Side-chain replacements in a nanobody against a Fibrobacter flavodoxin domain-containing protein

The target is a flavodoxin domain-containing protein from Fibrobacter, possibly a single domain of it: MNSIIIYGSRYGSTKRYAERLAEITGLKAVFYTDVKNVADYDRVVYLGALCAGGVMGLKKTVCGLSASQELFVATVGLADPTDAENVNHIRGCIKKQVPASHYDESKIFHLRGAIDYTPMANKSTS

The starting nanobody, numbered sequentially rather than by an antibody scheme: QVQLVESGGGSVQAGGSLRLSCVASGFISTIVTMGWFRQAPGKEREGVAALVRVYGVPYYADSVKGRFTVSLDNAKNTVYLQMNSLKPEDTALYYCAARYMQSGWLTSPSFYTYWGQGTQVTVSA

The structures and binding effects described here are plausible, but they are computed, not measured.

1. The first replacement in the template, the best design so far, is Phe27Asp in CDR1, where phenylalanine rests against Thr82 in a target loop. The change is predicted to destabilize the complex. The nanobody can no longer be placed reliably, so its contacts are unknown, but a small, charged side chain is probably a poor substitute for the ring's broad nonpolar surface.

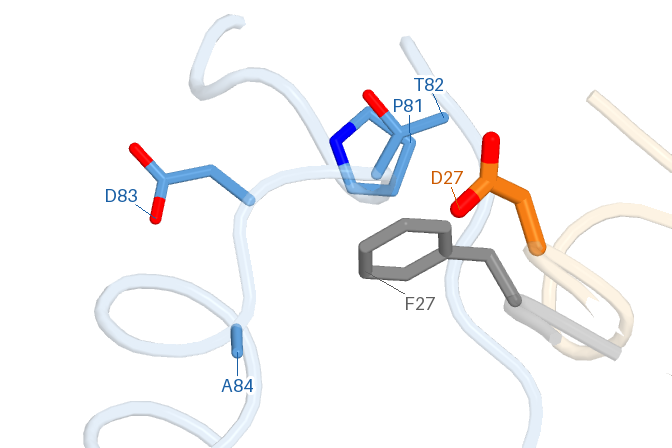
Phe27Asp beside target Pro81, Thr82 and Asp83, with the old side chain gray, the new one orange and target residues blue. Each close-up shows one of several predicted models, with close polar atoms joined by dashes; the text follows the consensus of the predictions, so the two can differ.

2. This trial pairs Phe27Asp with Gln102Phe in CDR3. Phe27 contacts target Thr82, and Gln102 hydrogen-bonds to target Thr118. Predicted binding is reduced. Again no dependable binding arrangement emerges, and since Phe27Asp alone behaves similarly, the effect of Gln102Phe is unclear.

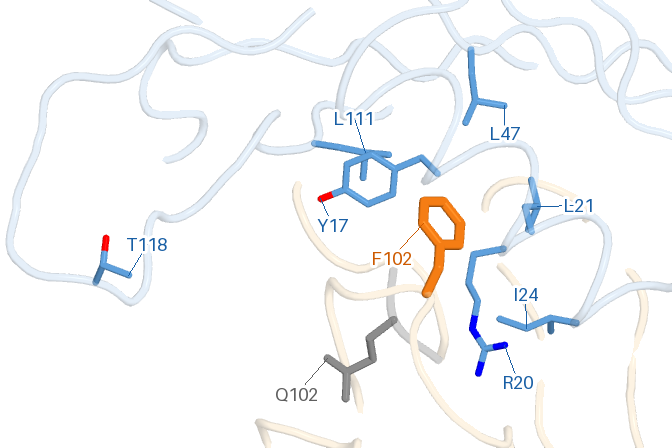
Gln102Phe with target Tyr17, Arg20, Ile24 and Thr118.

3. Val54Leu enlarges a CDR2 side chain lying among the target's helix residue Leu21 and strand residues Val45, Phe72 and Phe109. The modelled interaction gets much stronger, and this variant becomes the template. Leucine trades target Phe72 for Ala74 and keeps the other partners. The nanobody shifts, bringing its Tyr55 against target Arg43 and breaking the hydrogen bond from its Ser103 to target Arg20. The extra carbon probably fills this hydrophobic pocket more completely.

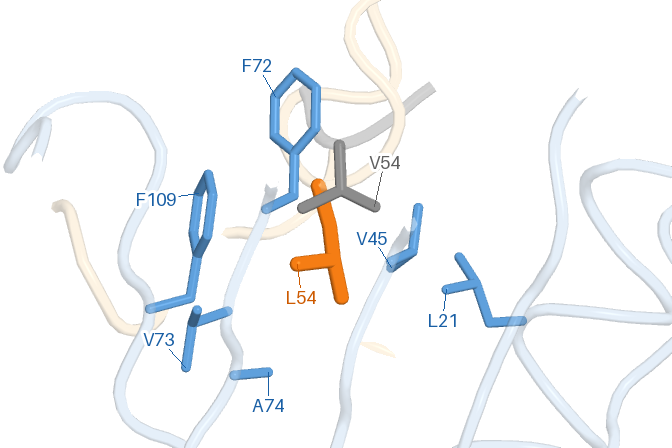
Val54Leu among target Leu21, Val45, Phe72, Ala74 and Phe109.

4. Thr33Ile alters a CDR1 residue that has no consistent contact with the target. The modelled interface deteriorates sharply. Isoleucine only grazes target Ile24, which does not explain the loss. Threonine's smaller size or its hydroxyl may help the nanobody's loops sit together.

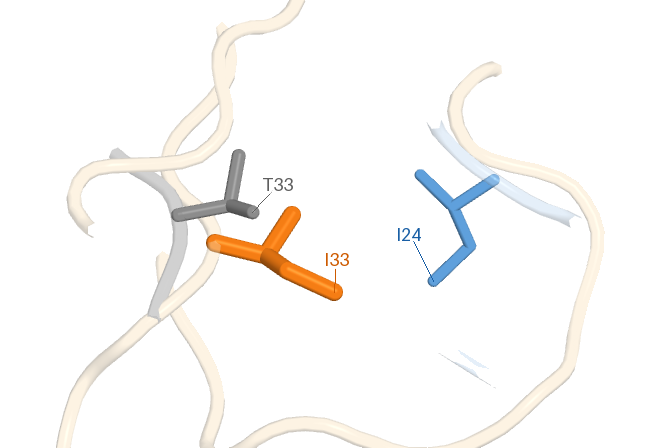
Thr33Ile near target Ile24.

5. Two CDR3 replacements come together, Gln102Trp and Phe111Ala. In this template Gln102 brushes target Arg20 and Ile24, while the nanobody's Phe111 has no regular partner on the target. The pair is predicted to diminish binding. Tryptophan lies against target Arg20, and alanine remains out of contact. Aromatic rings often pair well with arginine, but tryptophan's bulk or lost support within CDR3 may outweigh that here.

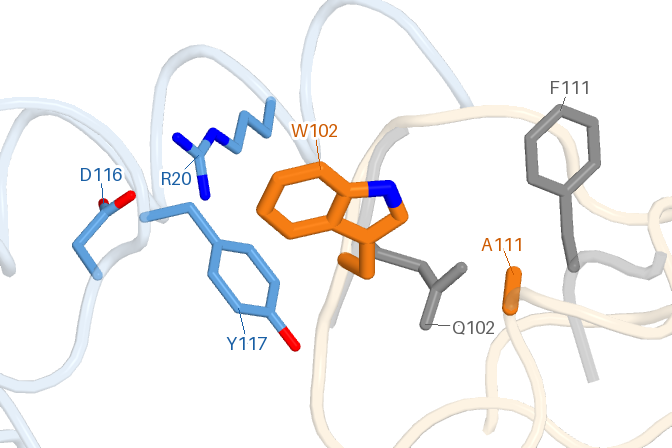
Gln102Trp and Phe111Ala with target Arg20, Asp116 and Tyr117.

6. Arg99Leu removes a positive charge from CDR3, at a residue that only just reaches target Ile24. Predicted binding is greatly reduced. Leucine makes no lasting target contact, but losing so slight a touch hardly accounts for the result. Arginine may instead help shape the loop or contribute through its charge.

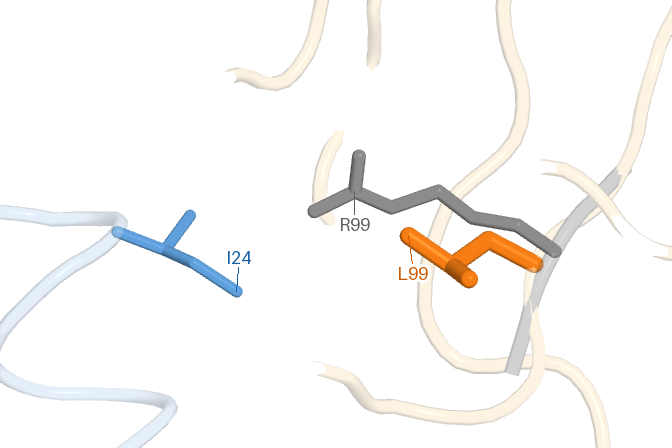
Arg99Leu near target Ile24.

7. Ser29Asn in CDR1 is combined with Tyr55Gly in CDR2. Ser29 shares a main-chain hydrogen bond with target His110. Tyr55 lies against target Ser3, Thr25, Leu27 and Arg43, and its backbone hydrogen-bonds to that arginine. Together they are predicted to stabilize the complex greatly, and both enter the template. The backbone bonds survive, and Asn29 adds packing against target His110 and a hydrogen bond to the backbone of target Pro81. In CDR2, Val52 now meets target Ile24, Val57 meets target Thr25, and the Gly56 backbone bonds to target Arg43. Small, flexible glycine may let the loop settle closer, though this trial cannot divide the credit.

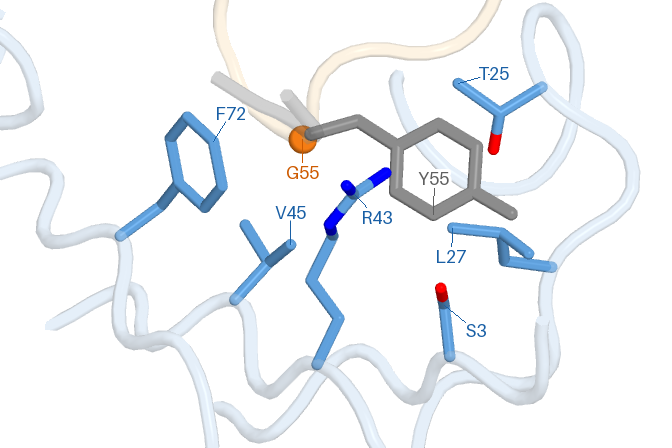
Tyr55Gly with target Ser3, Thr25, Leu27 and Arg43.

8. Thr33Ile is tested on the new template, where threonine lightly touches target Ile24. The modelled interaction gets much weaker. Isoleucine's contact is just as marginal, while the nanobody's Val52 leaves target Ile24 and its Met101 loses both packing and a backbone hydrogen bond with target Arg20. The larger side chain seems to disturb CDR2 and CDR3.

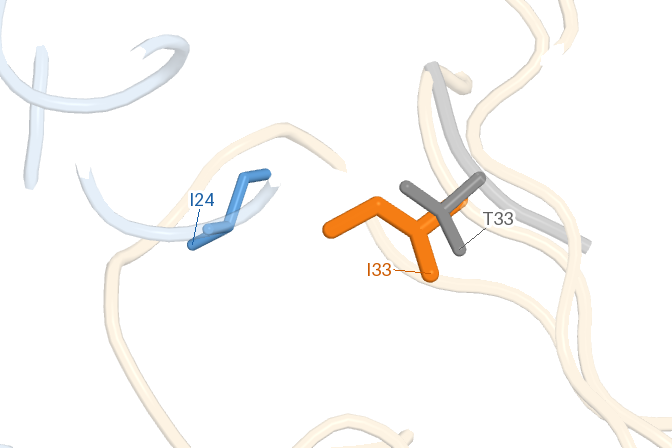
Thr33Ile beside target Ile24.

9. Met101Leu changes a CDR3 residue that sits against Tyr17, Arg20 and Leu21 on a target helix, with a backbone hydrogen bond to that arginine. The replacement is predicted to boost binding and is carried forward. Leucine keeps the same packing partners without the hydrogen bond. Similar in size to methionine but less flexible, it may cover this surface while giving up less freedom of movement.

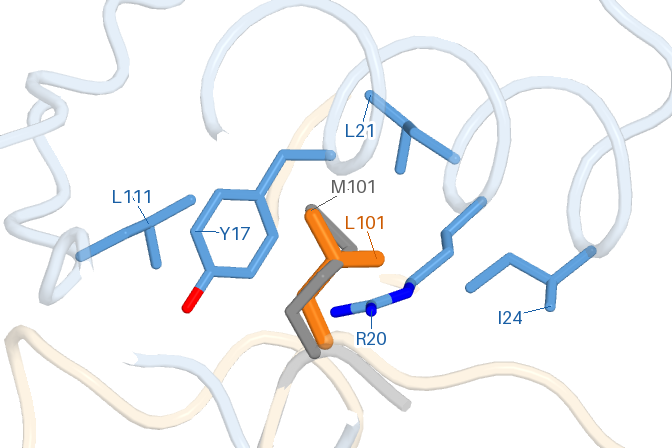
Met101Leu with target Tyr17, Arg20 and Leu21.

10. Thr30Asn replaces a CDR1 residue that leans on target Pro81. Predicted binding is essentially unchanged, and the template keeps threonine. Asparagine only skims target Pro81, His110 and Leu111, while the nanobody's Asn29 gains a hydrogen bond to target Arg91. The looser packing and the new bond may roughly cancel.

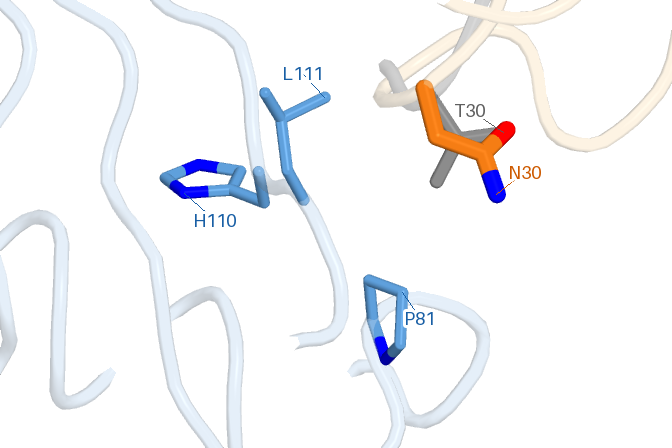
Thr30Asn with target Pro81, His110 and Leu111.

11. Arg99Leu and Leu101Glu are made together in CDR3. Arg99 grazes target Ile24, and Leu101 covers target Tyr17, Arg20 and Leu21. The combination is predicted to destabilize the complex severely. Leu99 has no steady partner, and Glu101 retains only a faint contact with target Tyr17. The nanobody shifts: its Gln102 backbone bonds to target Arg20, but its Val52 and Ser103 lose target Ile24 and Glu23, respectively. A carboxylate probably suits this largely nonpolar patch poorly, although Arg99Leu was already costly alone.

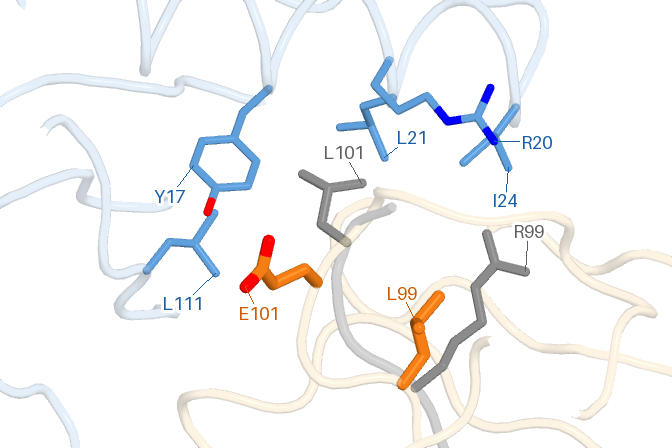
Leu101Glu and Arg99Leu with target Tyr17, Arg20, Leu21 and Ile24.

12. Arg53Gln shortens and neutralizes a CDR2 side chain that lies against Phe109 on a target strand. Predicted binding is sharply reduced. The variant's position on the target is too uncertain to assign contacts. Arginine's long chain and flat, charged tip may suit the aromatic ring in a way glutamine cannot match.

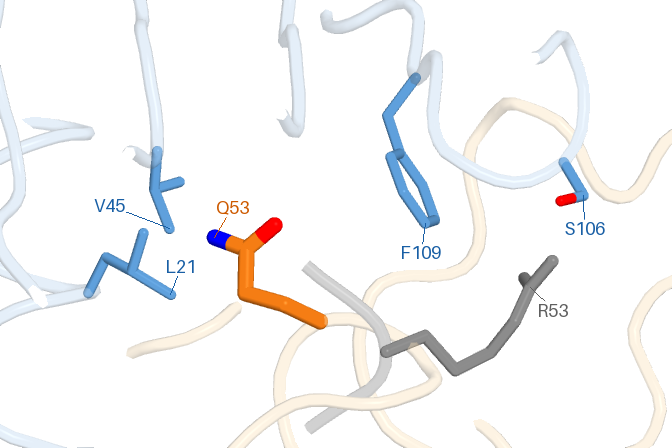
Arg53Gln, laid onto the template's pose, with target Ser106 and Phe109.

13. This trial joins Tyr100Leu and Ser103Ala in CDR3. Tyr100 has no persistent target contact, whereas Ser103 hydrogen-bonds to Glu23 on the target helix. The modelled interface deteriorates markedly. Leu100 likewise has no target partner, and Ala103, lacking a hydroxyl, rests against target Arg20 instead. The lost hydrogen bond, lost support for the loop from tyrosine, or both could be responsible.

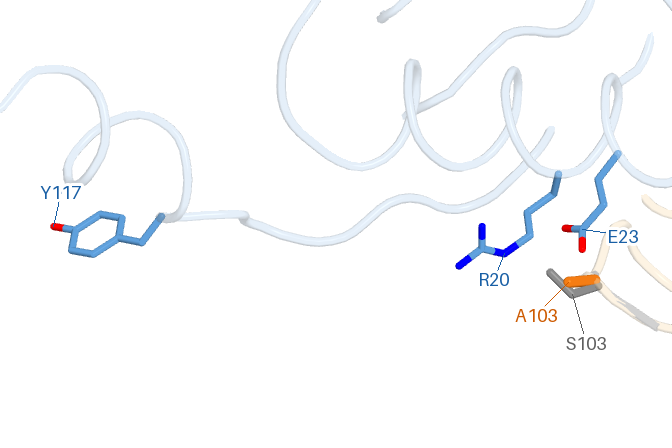
Ser103Ala with target Arg20, Glu23 and Tyr117.

14. Phe27Asp is paired with Asn29Ser in CDR1. Phe27 contacts target Thr82, and Asn29 both lies against target His110 and shares a main-chain hydrogen bond with it. The modelled interaction becomes far weaker. The nanobody shifts, aspartate scarcely reaches target Thr82, and serine keeps only the main-chain bond. Reduced packing at both positions is a likely cause, but the share due to Asn29Ser is not isolated.

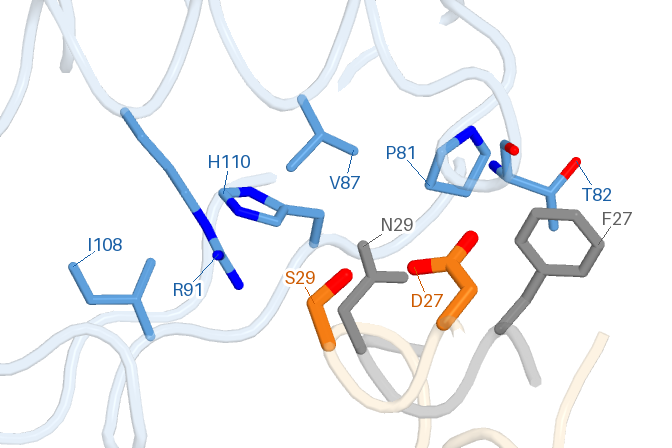
Asn29Ser and Phe27Asp with target Pro81, Thr82, Arg91 and His110.

15. Leu101Ala leaves a methyl group where CDR3 meets target Tyr17, Arg20 and Leu21. This is predicted to diminish binding greatly. Alanine only brushes target Tyr17, and the nanobody's Ser103 exchanges its hydrogen bond to target Glu23 for contact with target Arg20. Alanine appears too short to cover the helix face.

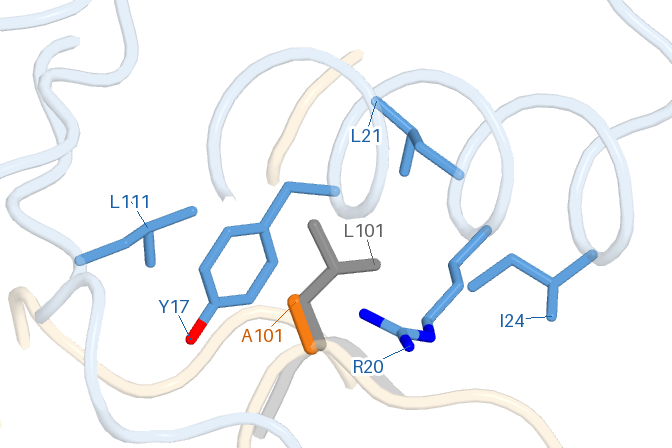
Leu101Ala with target Tyr17, Arg20 and Leu21.

16. Phe27Asp in CDR1 accompanies Arg53Leu in CDR2, replacing residues that touch target Thr82 and Phe109, respectively. Predicted binding is much reduced. Both new side chains keep those partners, and the nanobody's Tyr59 even gains hydrogen bonds to the backbone of target Ile24 and Thr25. The contacts therefore do not explain the result. Both replacements make the nanobody more negative, which may matter.

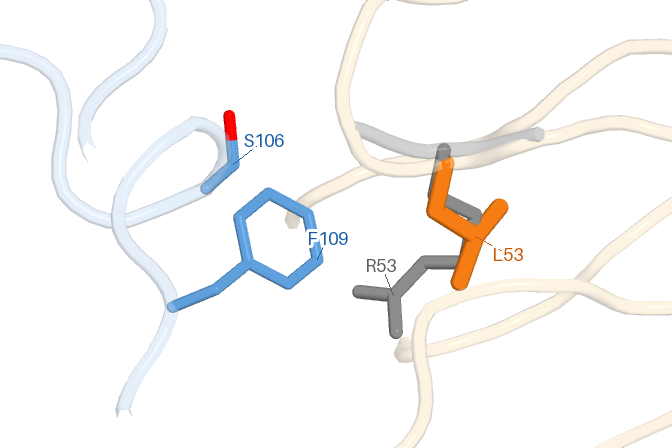
Arg53Leu with target Ser106 and Phe109.

17. Leu101Val puts another branched, nonpolar residue at the CDR3 position facing target Tyr17, Arg20 and Leu21. The modelled interface deteriorates substantially. Valine touches target Tyr17 and Leu111 but gives up target Arg20 and Leu21. It is shorter than leucine and branches nearer the backbone, suggesting that reach and shape matter here as well as hydrophobicity.

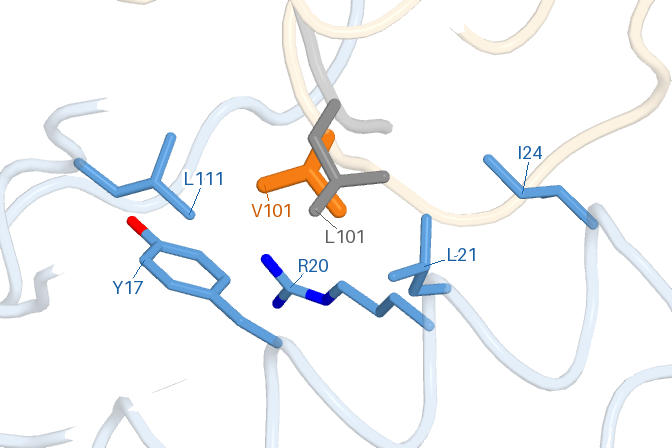
Leu101Val with target Tyr17, Arg20, Leu21 and Leu111.

18. Leu54Asp in CDR2 is combined with Leu101Ala in CDR3. Leu54 sits among target Leu21, Val45, Ala74 and Phe109, and Leu101 against target Tyr17, Arg20 and Leu21. The pair is predicted to destabilize the complex greatly. No trustworthy placement of the nanobody results. Burying a charge in a hydrophobic pocket is probably costly, though Leu101Ala alone already brings a large predicted loss.

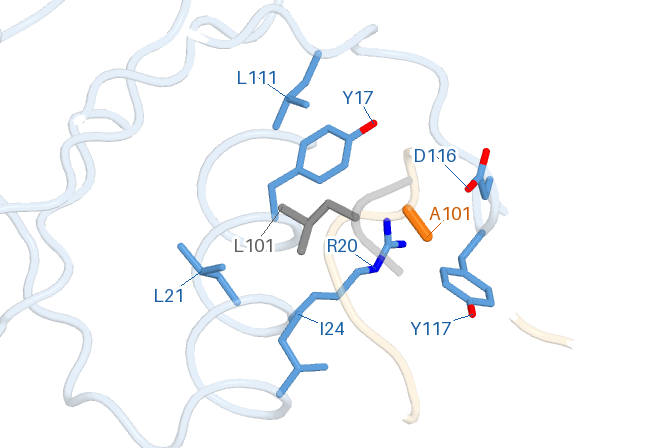
Leu101Ala, laid onto the template's pose, with target Tyr17, Arg20 and Leu21.

The best design overall carries Ser29Asn, Val54Leu, Tyr55Gly and Met101Leu. Its predicted binding is greatly improved over the start, and its interface is modelled with confidence.

Its sequence: QVQLVESGGGSVQAGGSLRLSCVASGFINTIVTMGWFRQAPGKEREGVAALVRLGGVPYYADSVKGRFTVSLDNAKNTVYLQMNSLKPEDTALYYCAARYLQSGWLTSPSFYTYWGQGTQVTVSA

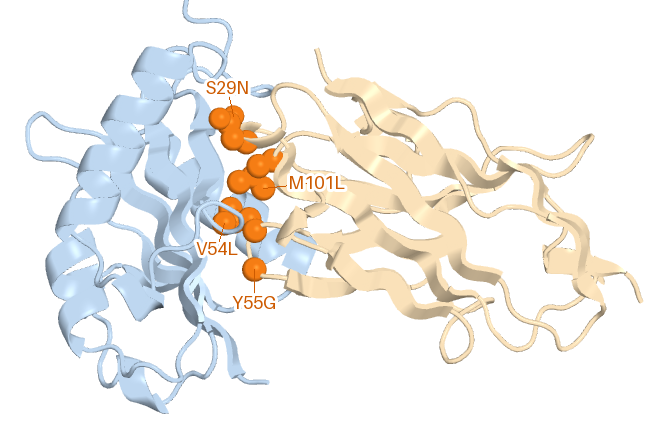
The whole final complex, with the target pale blue, the nanobody pale orange and the side chains that differ from the start as orange spheres.

The predictions favor a binder with well-fitted nonpolar side chains at positions 54 and 101. Leucine is the best residue tried at each: at 54 it occupies the pocket of target Leu21, Val45, Ala74 and Phe109, and at 101 it covers target Tyr17, Arg20 and Leu21.

They also favor Gly55 together with Asn29. With this pair, the CDR2 backbone hydrogen-bonds to target Arg43, the binder's Val52 and Val57 lie along target Ile24 and Thr25, and Asn29 engages target His110. The binder's aromatic Phe27 against target Thr82 and its long, cationic Arg53 against target Phe109 are worth keeping. The hydroxyl of its Ser103, bonded to target Glu23, may help too, though it is never tested alone. Binder position 30 accepts either threonine or asparagine.

In the binder, the predictions argue against shorter side chains at 101, aspartate at 27 and loss of arginine at 53. Acidic residues at 54 and 101 also look unsuitable, although that evidence comes only from paired replacements. Slight contact does not make a position free to change: the binder's Thr33 and Arg99 hardly touch the target, yet the hydrophobic replacements tried there sharply reduce predicted binding.